# Changing a minibinder against a bacterial DUF2789 protein

A lone phenylalanine stood out in the binding site of the target, a bacterial DUF2789 domain-containing protein. It lay on a helix beside alanines and a proline, while acidic residues and a loop made up much of the remaining surface. The binder was an 87-residue minibinder that faced this site with its first two helices. Every structure and binding effect described here was computed, not measured.

Target sequence: MEQSIHAFHNLFEQLGLPNDDASIKRFIETHSPLPEGMYLADAPFWSPAQAAFLRDEILEDADWAEVVDRLSLALRQGGTAA

Starting binder: SLPLLNEKESEELIKRNIKTTEKPMKILMRLSKELSPEEVLAEFDNFVSVREMIHRRRGVSEKLVQEFKDRAEMARQELVEHLRANQ

Here is the predicted structure of the unmutated complex.
């Protein structure tokens, strides 16, 4: 069973975003590509509370840091196929 | 397609979402130094609204959705009190 999509479900839930598969896919498509060199938490599409959550959890929870890294990768890769 | 939750999964989601409302509360209380009270409450209300939408899309019963909404309103009142105390 793939862990990445279920982990994205939990991350999006914590961020207060729609977390079904279609909504996650649309989010990635909408916000791709994440500019090279930009940390995900610094992206302009987060609300202030969402950005703060990401910064806090990356520092405090290695499991969340791993999921955030996977989302960052998906956002950089999602724009290259087009 | 959206997978619907059974009753046990629905109860777990609601319990988790009630508990994890504390994180956005603490974050918004900290951000109140930089955001207006209106902005803070709008952020909280949007967070709750999206969670409520998720609950309904996942087939969570109206009883459980209402339990979440009642607890979220209690948290909102606490946030309002914080904002007043820090004017």
């Amino acid at each position: 069973m793939e862990q990445s999509i279920h982990a994205f479900h939990n991350l999006f839930e914590q961020l207060g975003l729609p977390n079904d598969d279609a909504s996650i896919k649309r989010f990635i498509e909408t916000h791709s590509p994440l500019p090279e060199g930009m940390y995900l938490a610094d992206a302009p599409f987060w609300s202030p509370a969402q950005a703060a959550f990401l910064r806090d959890e990356i520092l405090e929870d290695a499991d969340w840091a791993e999921v955030v890294d996977r989302l960052s990768l998906a956002l950089r890769q999602g724009g290259t196929a087009a | 397609s959206l997978p619907l939750l059974n009753e046990k999964e629905s109860e777990e989601l609601i319990k988790r979402n009630i508990k994890t409302t504390e994180k956005p509360m603490k974050i918004l209380m900290r951000l109140s130094k930089e955001l207006s009270p209106e902005e803070v409450l709008a952020e909280f209300d949007n967070f709750v609204s999206v969670r409520e939408m998720i609950h309904r899309r996942r087939g969570v019963s109206e009883k459980l959705v209402q339990e979440f909404k009642d607890r979220a309103e209690m948290a909102r009142q606490e946030l309002v009190e914080h904002l007043r105390a820090n004017q």

Each variant was made from, and compared with, the parent sequence, meaning the best design up to that point.

## Pro24 to Trp

Pro24, in binder helix 1, had no lasting contact with the target. The Trp variant was predicted to bind far more strongly than the parent sequence and was carried forward. Trp24 hydrogen-bonded to the backbone of target Gln14 and lay against Leu15, Ala49, Gln50 and Phe53. Either this packing or the removal of a helix-distorting proline could have produced the gain.

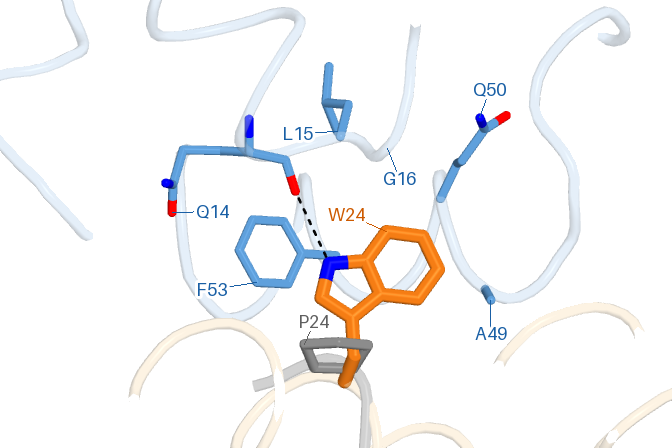
Pro24 (gray) to Trp (orange), with target Gln14, Leu15, Ala49, Gln50 and Phe53 among the residues in blue. Only one of the repeated predictions is pictured each time, with dashes for its possible hydrogen bonds; the text counts only contacts that most of the models share.

## Leu31 to Pro

Leu31, in helix 1, rested on target Pro48 and Ala49. According to the structural model, proline decreased binding. It held neither contact and probably also disturbed the helix, since proline lacks a backbone amide hydrogen.

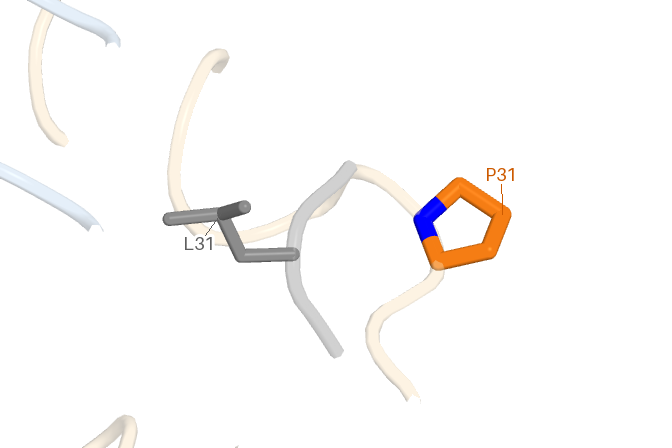
Leu31 to Pro, with the old binder overlaid on the new pose and no target residue near enough to draw.

## Ile27 to Tyr and Met53 to Phe

Ile27, in helix 1, touched target Ala52 and Phe53, while Met53, in helix 2, touched target Pro18. In the calculations, this variant bound far less favorably than the parent sequence. It could not be placed reliably on the target. Crowding by the larger rings was plausible, but neither change could be blamed alone.

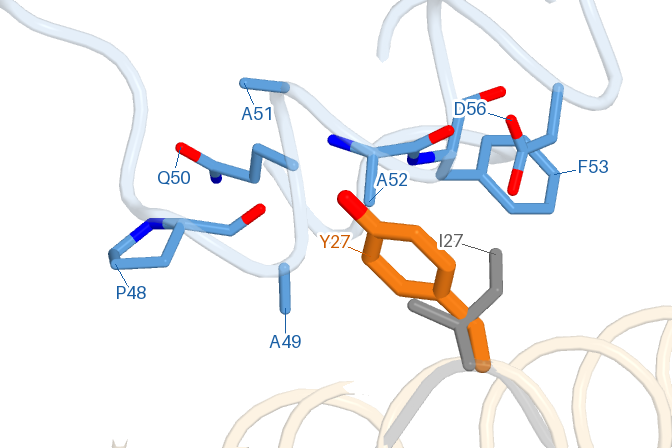
Ile27 to Tyr, overlaid on the earlier pose near target Ala49, Ala52 and Phe53.

## Leu13 to Met and Arg57 to Gln

Leu13, in helix 1, grazed target Glu13, and Arg57, in helix 2, formed a salt bridge with target Asp20. Predicted affinity improved, and both changes were kept. Met13 still only grazed the glutamate, and Gln57 made no steady contact, so the contacts explained neither the gain nor which change supplied it.

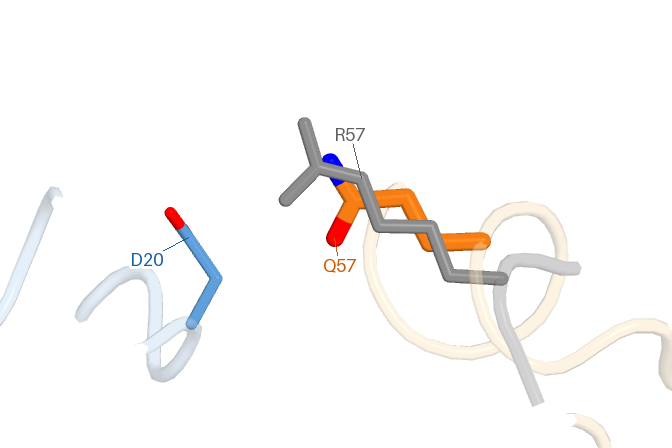
Arg57 to Gln, beside target Asp20.

## Val65 to Ile

Val65, in helix 3, did not engage the target. The model indicated that isoleucine left the interface about as strong, so the parent sequence stayed. The new residue made no steady contact either, which probably explained the indifference.

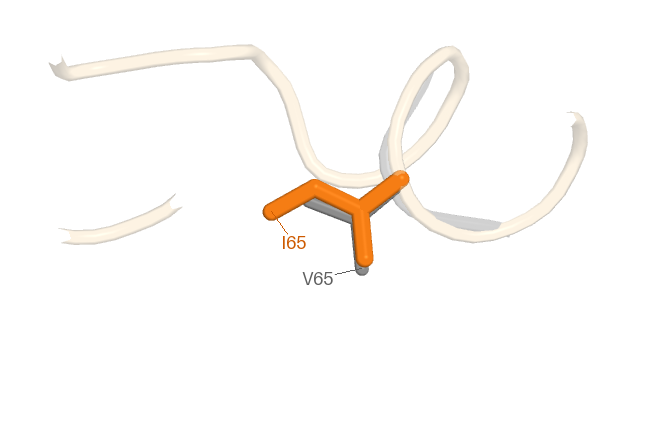
Val65 to Ile, with no target residue nearby.

## Met25 to Lys

Met25 lay in helix 1 without a stable target contact. The Lys variant was predicted to be about as effective a binder as the parent sequence and was not kept. Lysine also found no partner, suggesting that a charge needs the right placement to exploit an acidic site.

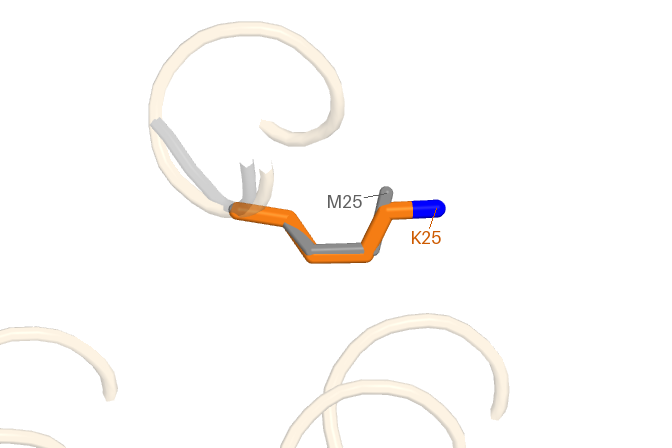
Met25 to Lys, with no target residue in range.

## Trp24 to Thr

Trp24, in helix 1, contacted target Gln14, Leu15, Ala49, Gln50 and Phe53. The Thr variant was expected to bind on par with the parent sequence, which retained Trp. Threonine merely brushed target Phe53. Elsewhere, binder Phe47 gained target Leu15, and binder Arg51 lost a salt bridge to target Glu13. Because the ring was dispensable, the earlier gain probably owed much to removing proline.

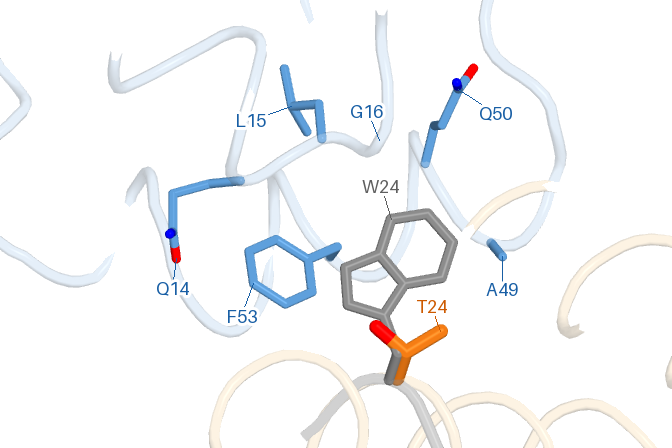
Trp24 to Thr, among target Gln14, Leu15, Ala49, Gln50 and Phe53.

## Leu31 to Tyr

Tyrosine replaced the helix 1 leucine that covered target Pro48 and Ala49. In the structural model, this greatly decreased binding. Tyr31 kept target Pro48 but exchanged Ala49 for Ala52. Its long, rigid ring presumably fitted these small side chains poorly.

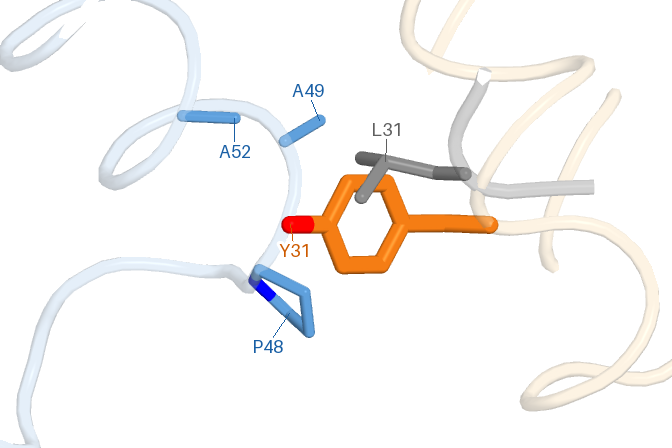
Leu31 to Tyr, against target Pro48, Ala49 and Ala52.

## Asn17 to Leu and Leu35 to Pro

Asn17, in helix 1, hydrogen-bonded to target Glu13, and Leu35, in a loop, leaned on target Pro48. The variant was computed to bind far less favorably, with no dependable arrangement on the target. Leucine's side chain cannot hydrogen-bond and proline restricts a loop, so either change might have contributed.

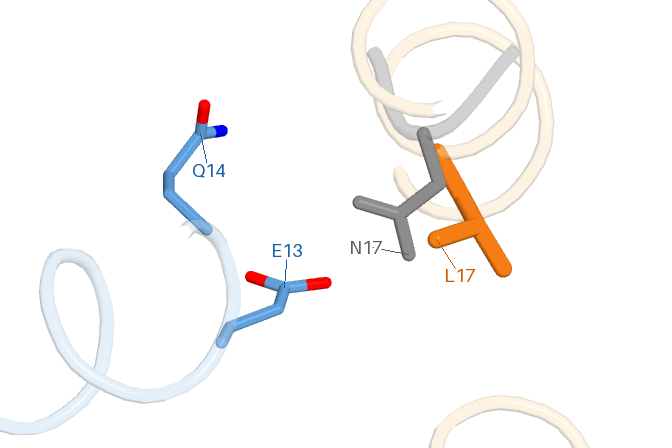
Asn17 to Leu, near target Glu13 and Gln14.

## Leu31 to Ile

Leu31, the helix 1 partner of target Pro48 and Ala49, became its isomer. Predicted affinity was compromised. Isoleucine kept both contacts, although binder Thr20 stopped packing against target Gln14. With proline and tyrosine also disfavored, the position seemed to need leucine's particular shape and its ease in forming a helix.

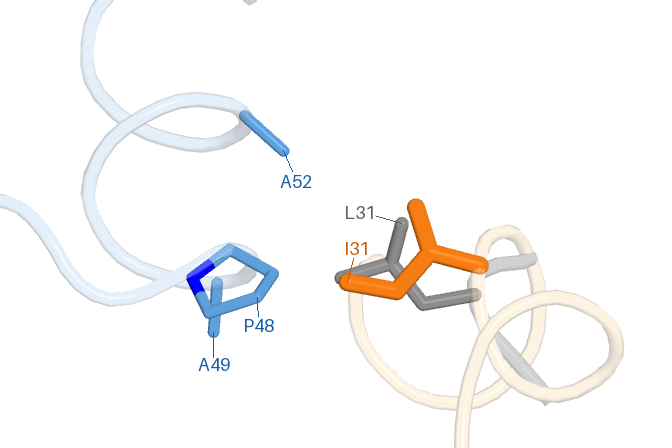
Leu31 to Ile, facing target Pro48, Ala49 and Ala52.

## Ile27 to Arg

Ile27, in helix 1, sat against target Ala52 and Phe53. The model said arginine greatly weakened the interface. Arg27 kept those contacts and added salt bridges to target Asp56 and Glu57, but binder Thr20, Lys23 and Phe47 each lost packing, while contacts to target Gln14 appeared. The bridges may not have repaid the cost of putting a charge on a nonpolar patch.

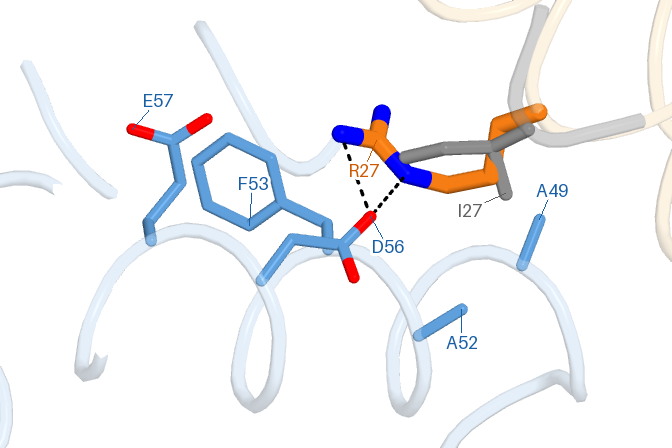
Ile27 to Arg, with target Ala52, Phe53, Asp56 and Glu57.

## Glu43 to Met

Glu43, in helix 2, hydrogen-bonded to target Ser47 and touched Ala49. The Met variant was predicted to be a far weaker binder, and its position on the target was uncertain. Ser47 immediately precedes a target helix, a setting that often suits a negative charge, which methionine could not supply.

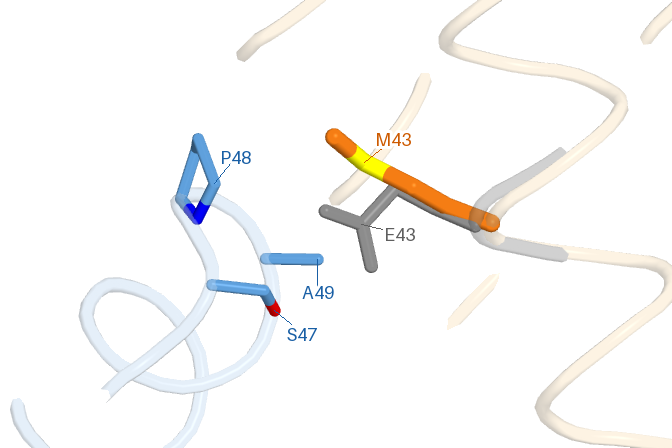
Glu43 to Met, overlaid on the earlier pose beside target Ser47, Pro48 and Ala49.

## Met13 to Tyr

Met13, in helix 1, only skimmed target Glu13. The Tyr variant was expected to roughly match the parent sequence in binding and was set aside. Tyrosine packed against the glutamate and hydrogen-bonded to it, but binder Asn17 lost its own bond there, perhaps an even trade.

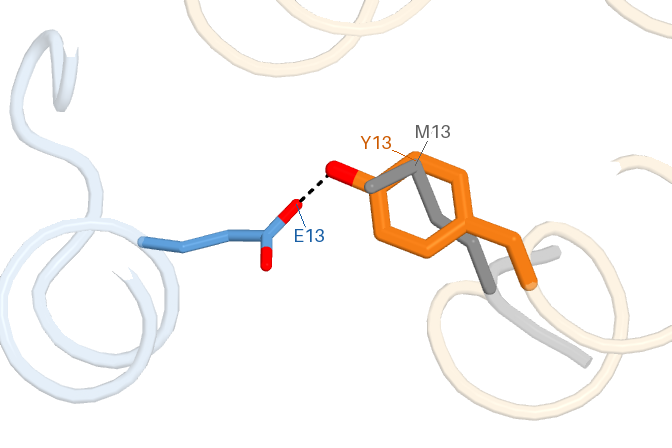
Met13 to Tyr, beside target Glu13.

## Arg30 to Tyr and Phe47 to Thr

Arg30, in helix 1, formed a salt bridge with target Asp56, and Phe47, in helix 2, covered target Gly16. According to the structural model, the pair left binding largely unaffected, and neither was kept. Tyr30 lost contact, whereas Thr47 still reached the glycine. Binder Asn17 and Ile27 gained contacts as Arg51 lost some, so opposing effects may have cancelled.

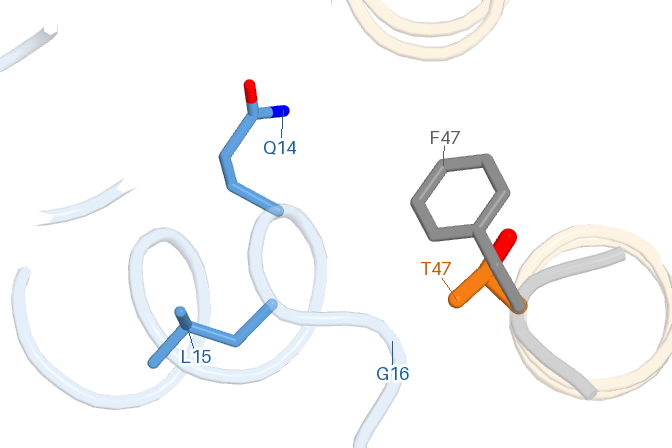
Phe47 to Thr, near target Gln14, Leu15 and Gly16.

## Arg51 to Ile

Arg51, in helix 2, held target Glu13 through packing, a salt bridge and a hydrogen bond to its backbone. Predicted affinity improved with isoleucine, which entered the parent sequence. Only the packing remained. A compact nonpolar side chain may have provided it without the cost of immobilizing arginine and stripping away its water.

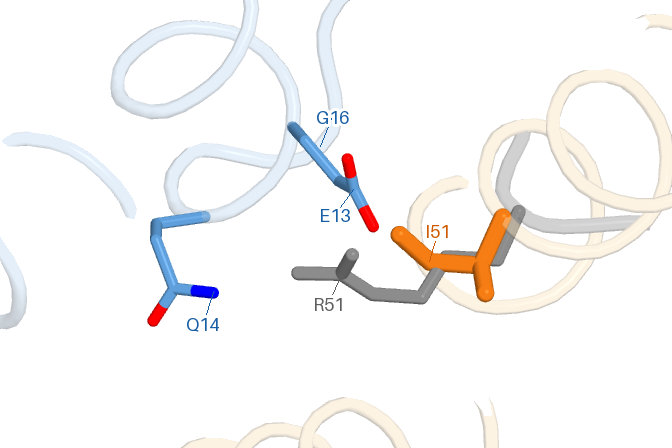
Arg51 to Ile, with target Glu13, Gln14 and Gly16.

## Arg16 to Lys

Arg16, in helix 1, lightly touched target Glu13 and Gln14. The model found the interface about equally strong with lysine, so arginine stayed. Lys16 formed a salt bridge with target Glu13, probably worth little in competition with water.

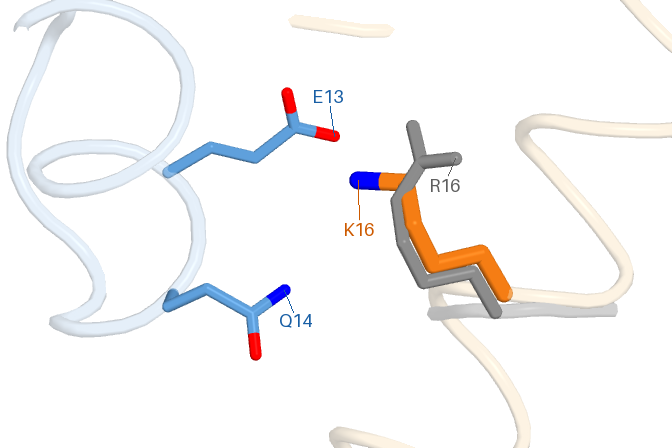
Arg16 to Lys, near target Glu13 and Gln14.

## Leu28 to Tyr

Leu28, in helix 1, met target Ala49. The Tyr variant was predicted to be a similarly effective binder and was not adopted. Tyrosine kept that contact, and binder Ile27 and Phe47 gained packing. These gains were possibly offset as binder Leu35 lost target Pro48 and binder Glu43 lost target Ser47 and Ala49.

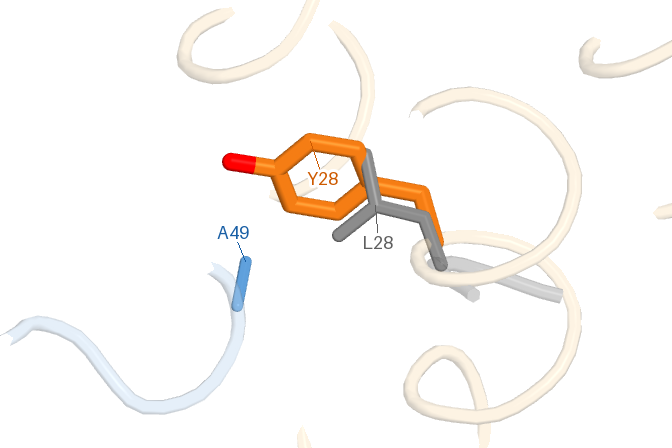
Leu28 to Tyr, against target Ala49.

## Glu43 to Ile

Isoleucine replaced the helix 2 glutamate that contacted target Ser47 and Ala49. This variant was expected to bind more weakly than the parent sequence. Ile43 lost the hydrogen bond and scarcely reached the alanine. Both nonpolar replacements had thus fared poorly, yet the Tyr28 variant had shed the same bond without penalty, so glutamate's charge may have mattered more than that bond.

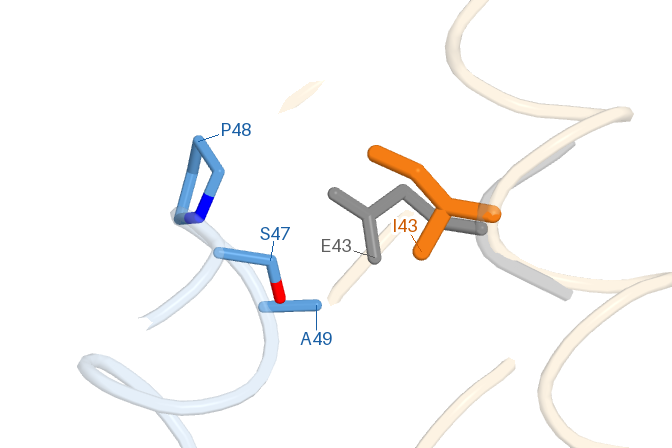
Glu43 to Ile, beside target Ser47, Pro48 and Ala49.

## Thr20 to Val

Thr20, in helix 1, hydrogen-bonded to target Gln14 and nestled against it and Phe53. In the modelled complex, the Val variant bound about as favorably as the parent sequence, which stayed unchanged. The similarly shaped valine kept the packing without the bond, suggesting that shape mattered more than the hydroxyl.

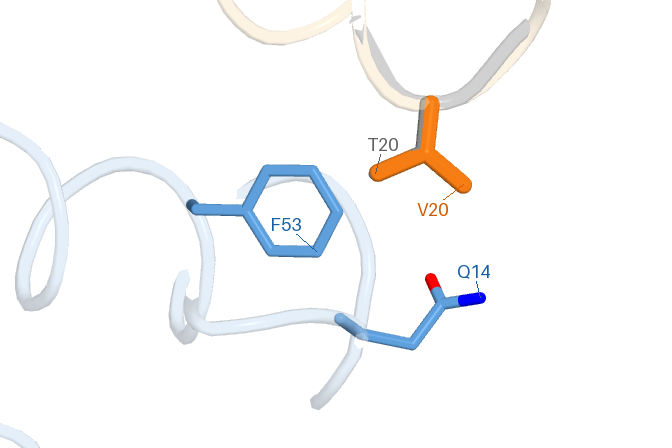
Thr20 to Val, with target Gln14 and Phe53.

## The resulting design and the target's preferences

The best design carried Leu13 to Met, Pro24 to Trp, Arg51 to Ile and Arg57 to Gln. It was predicted to bind far better than the starting binder, with a confidently modelled interface.

Final sequence: SLPLLNEKESEEMIKRNIKTTEKWMKILMRLSKELSPEEVLAEFDNFVSVIEMIHRQRGVSEKLVQEFKDRAEMARQELVEHLRANQ

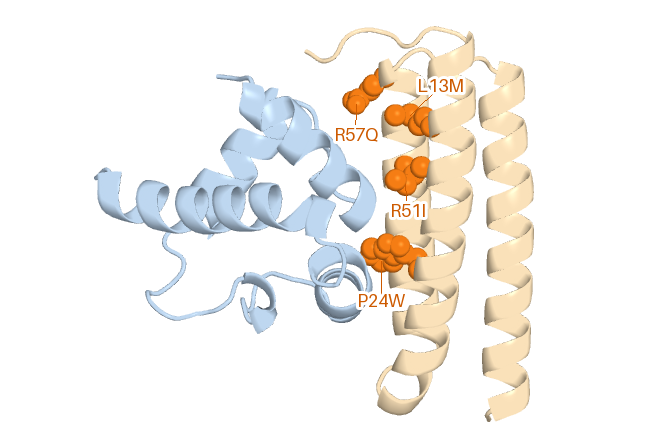
The final complex, with the target pale blue, the binder pale orange and the changed side chains as orange spheres.

The predictions favored a proline-free stretch of helix 1 laying nonpolar side chains over target Pro48, Ala49, Ala52 and Phe53. Binder Ile27 and Leu31 suited this patch best among the residues tried, while position 24 accepted Trp or Thr and position 20 Thr or Val. On helix 2, they favored acidic Glu43 near target Ser47 and Ile over Arg at position 51 against target Glu13. Binder Val50, Met53 and Ile54 covered the target loop but were never tested individually.

The changes to avoid were proline, an aromatic ring or altered branching at position 31, arginine at 27, and nonpolar residues at 43. Overall, the predictions favored close-fitting side chains on undisturbed helices over additional salt bridges and hydrogen bonds.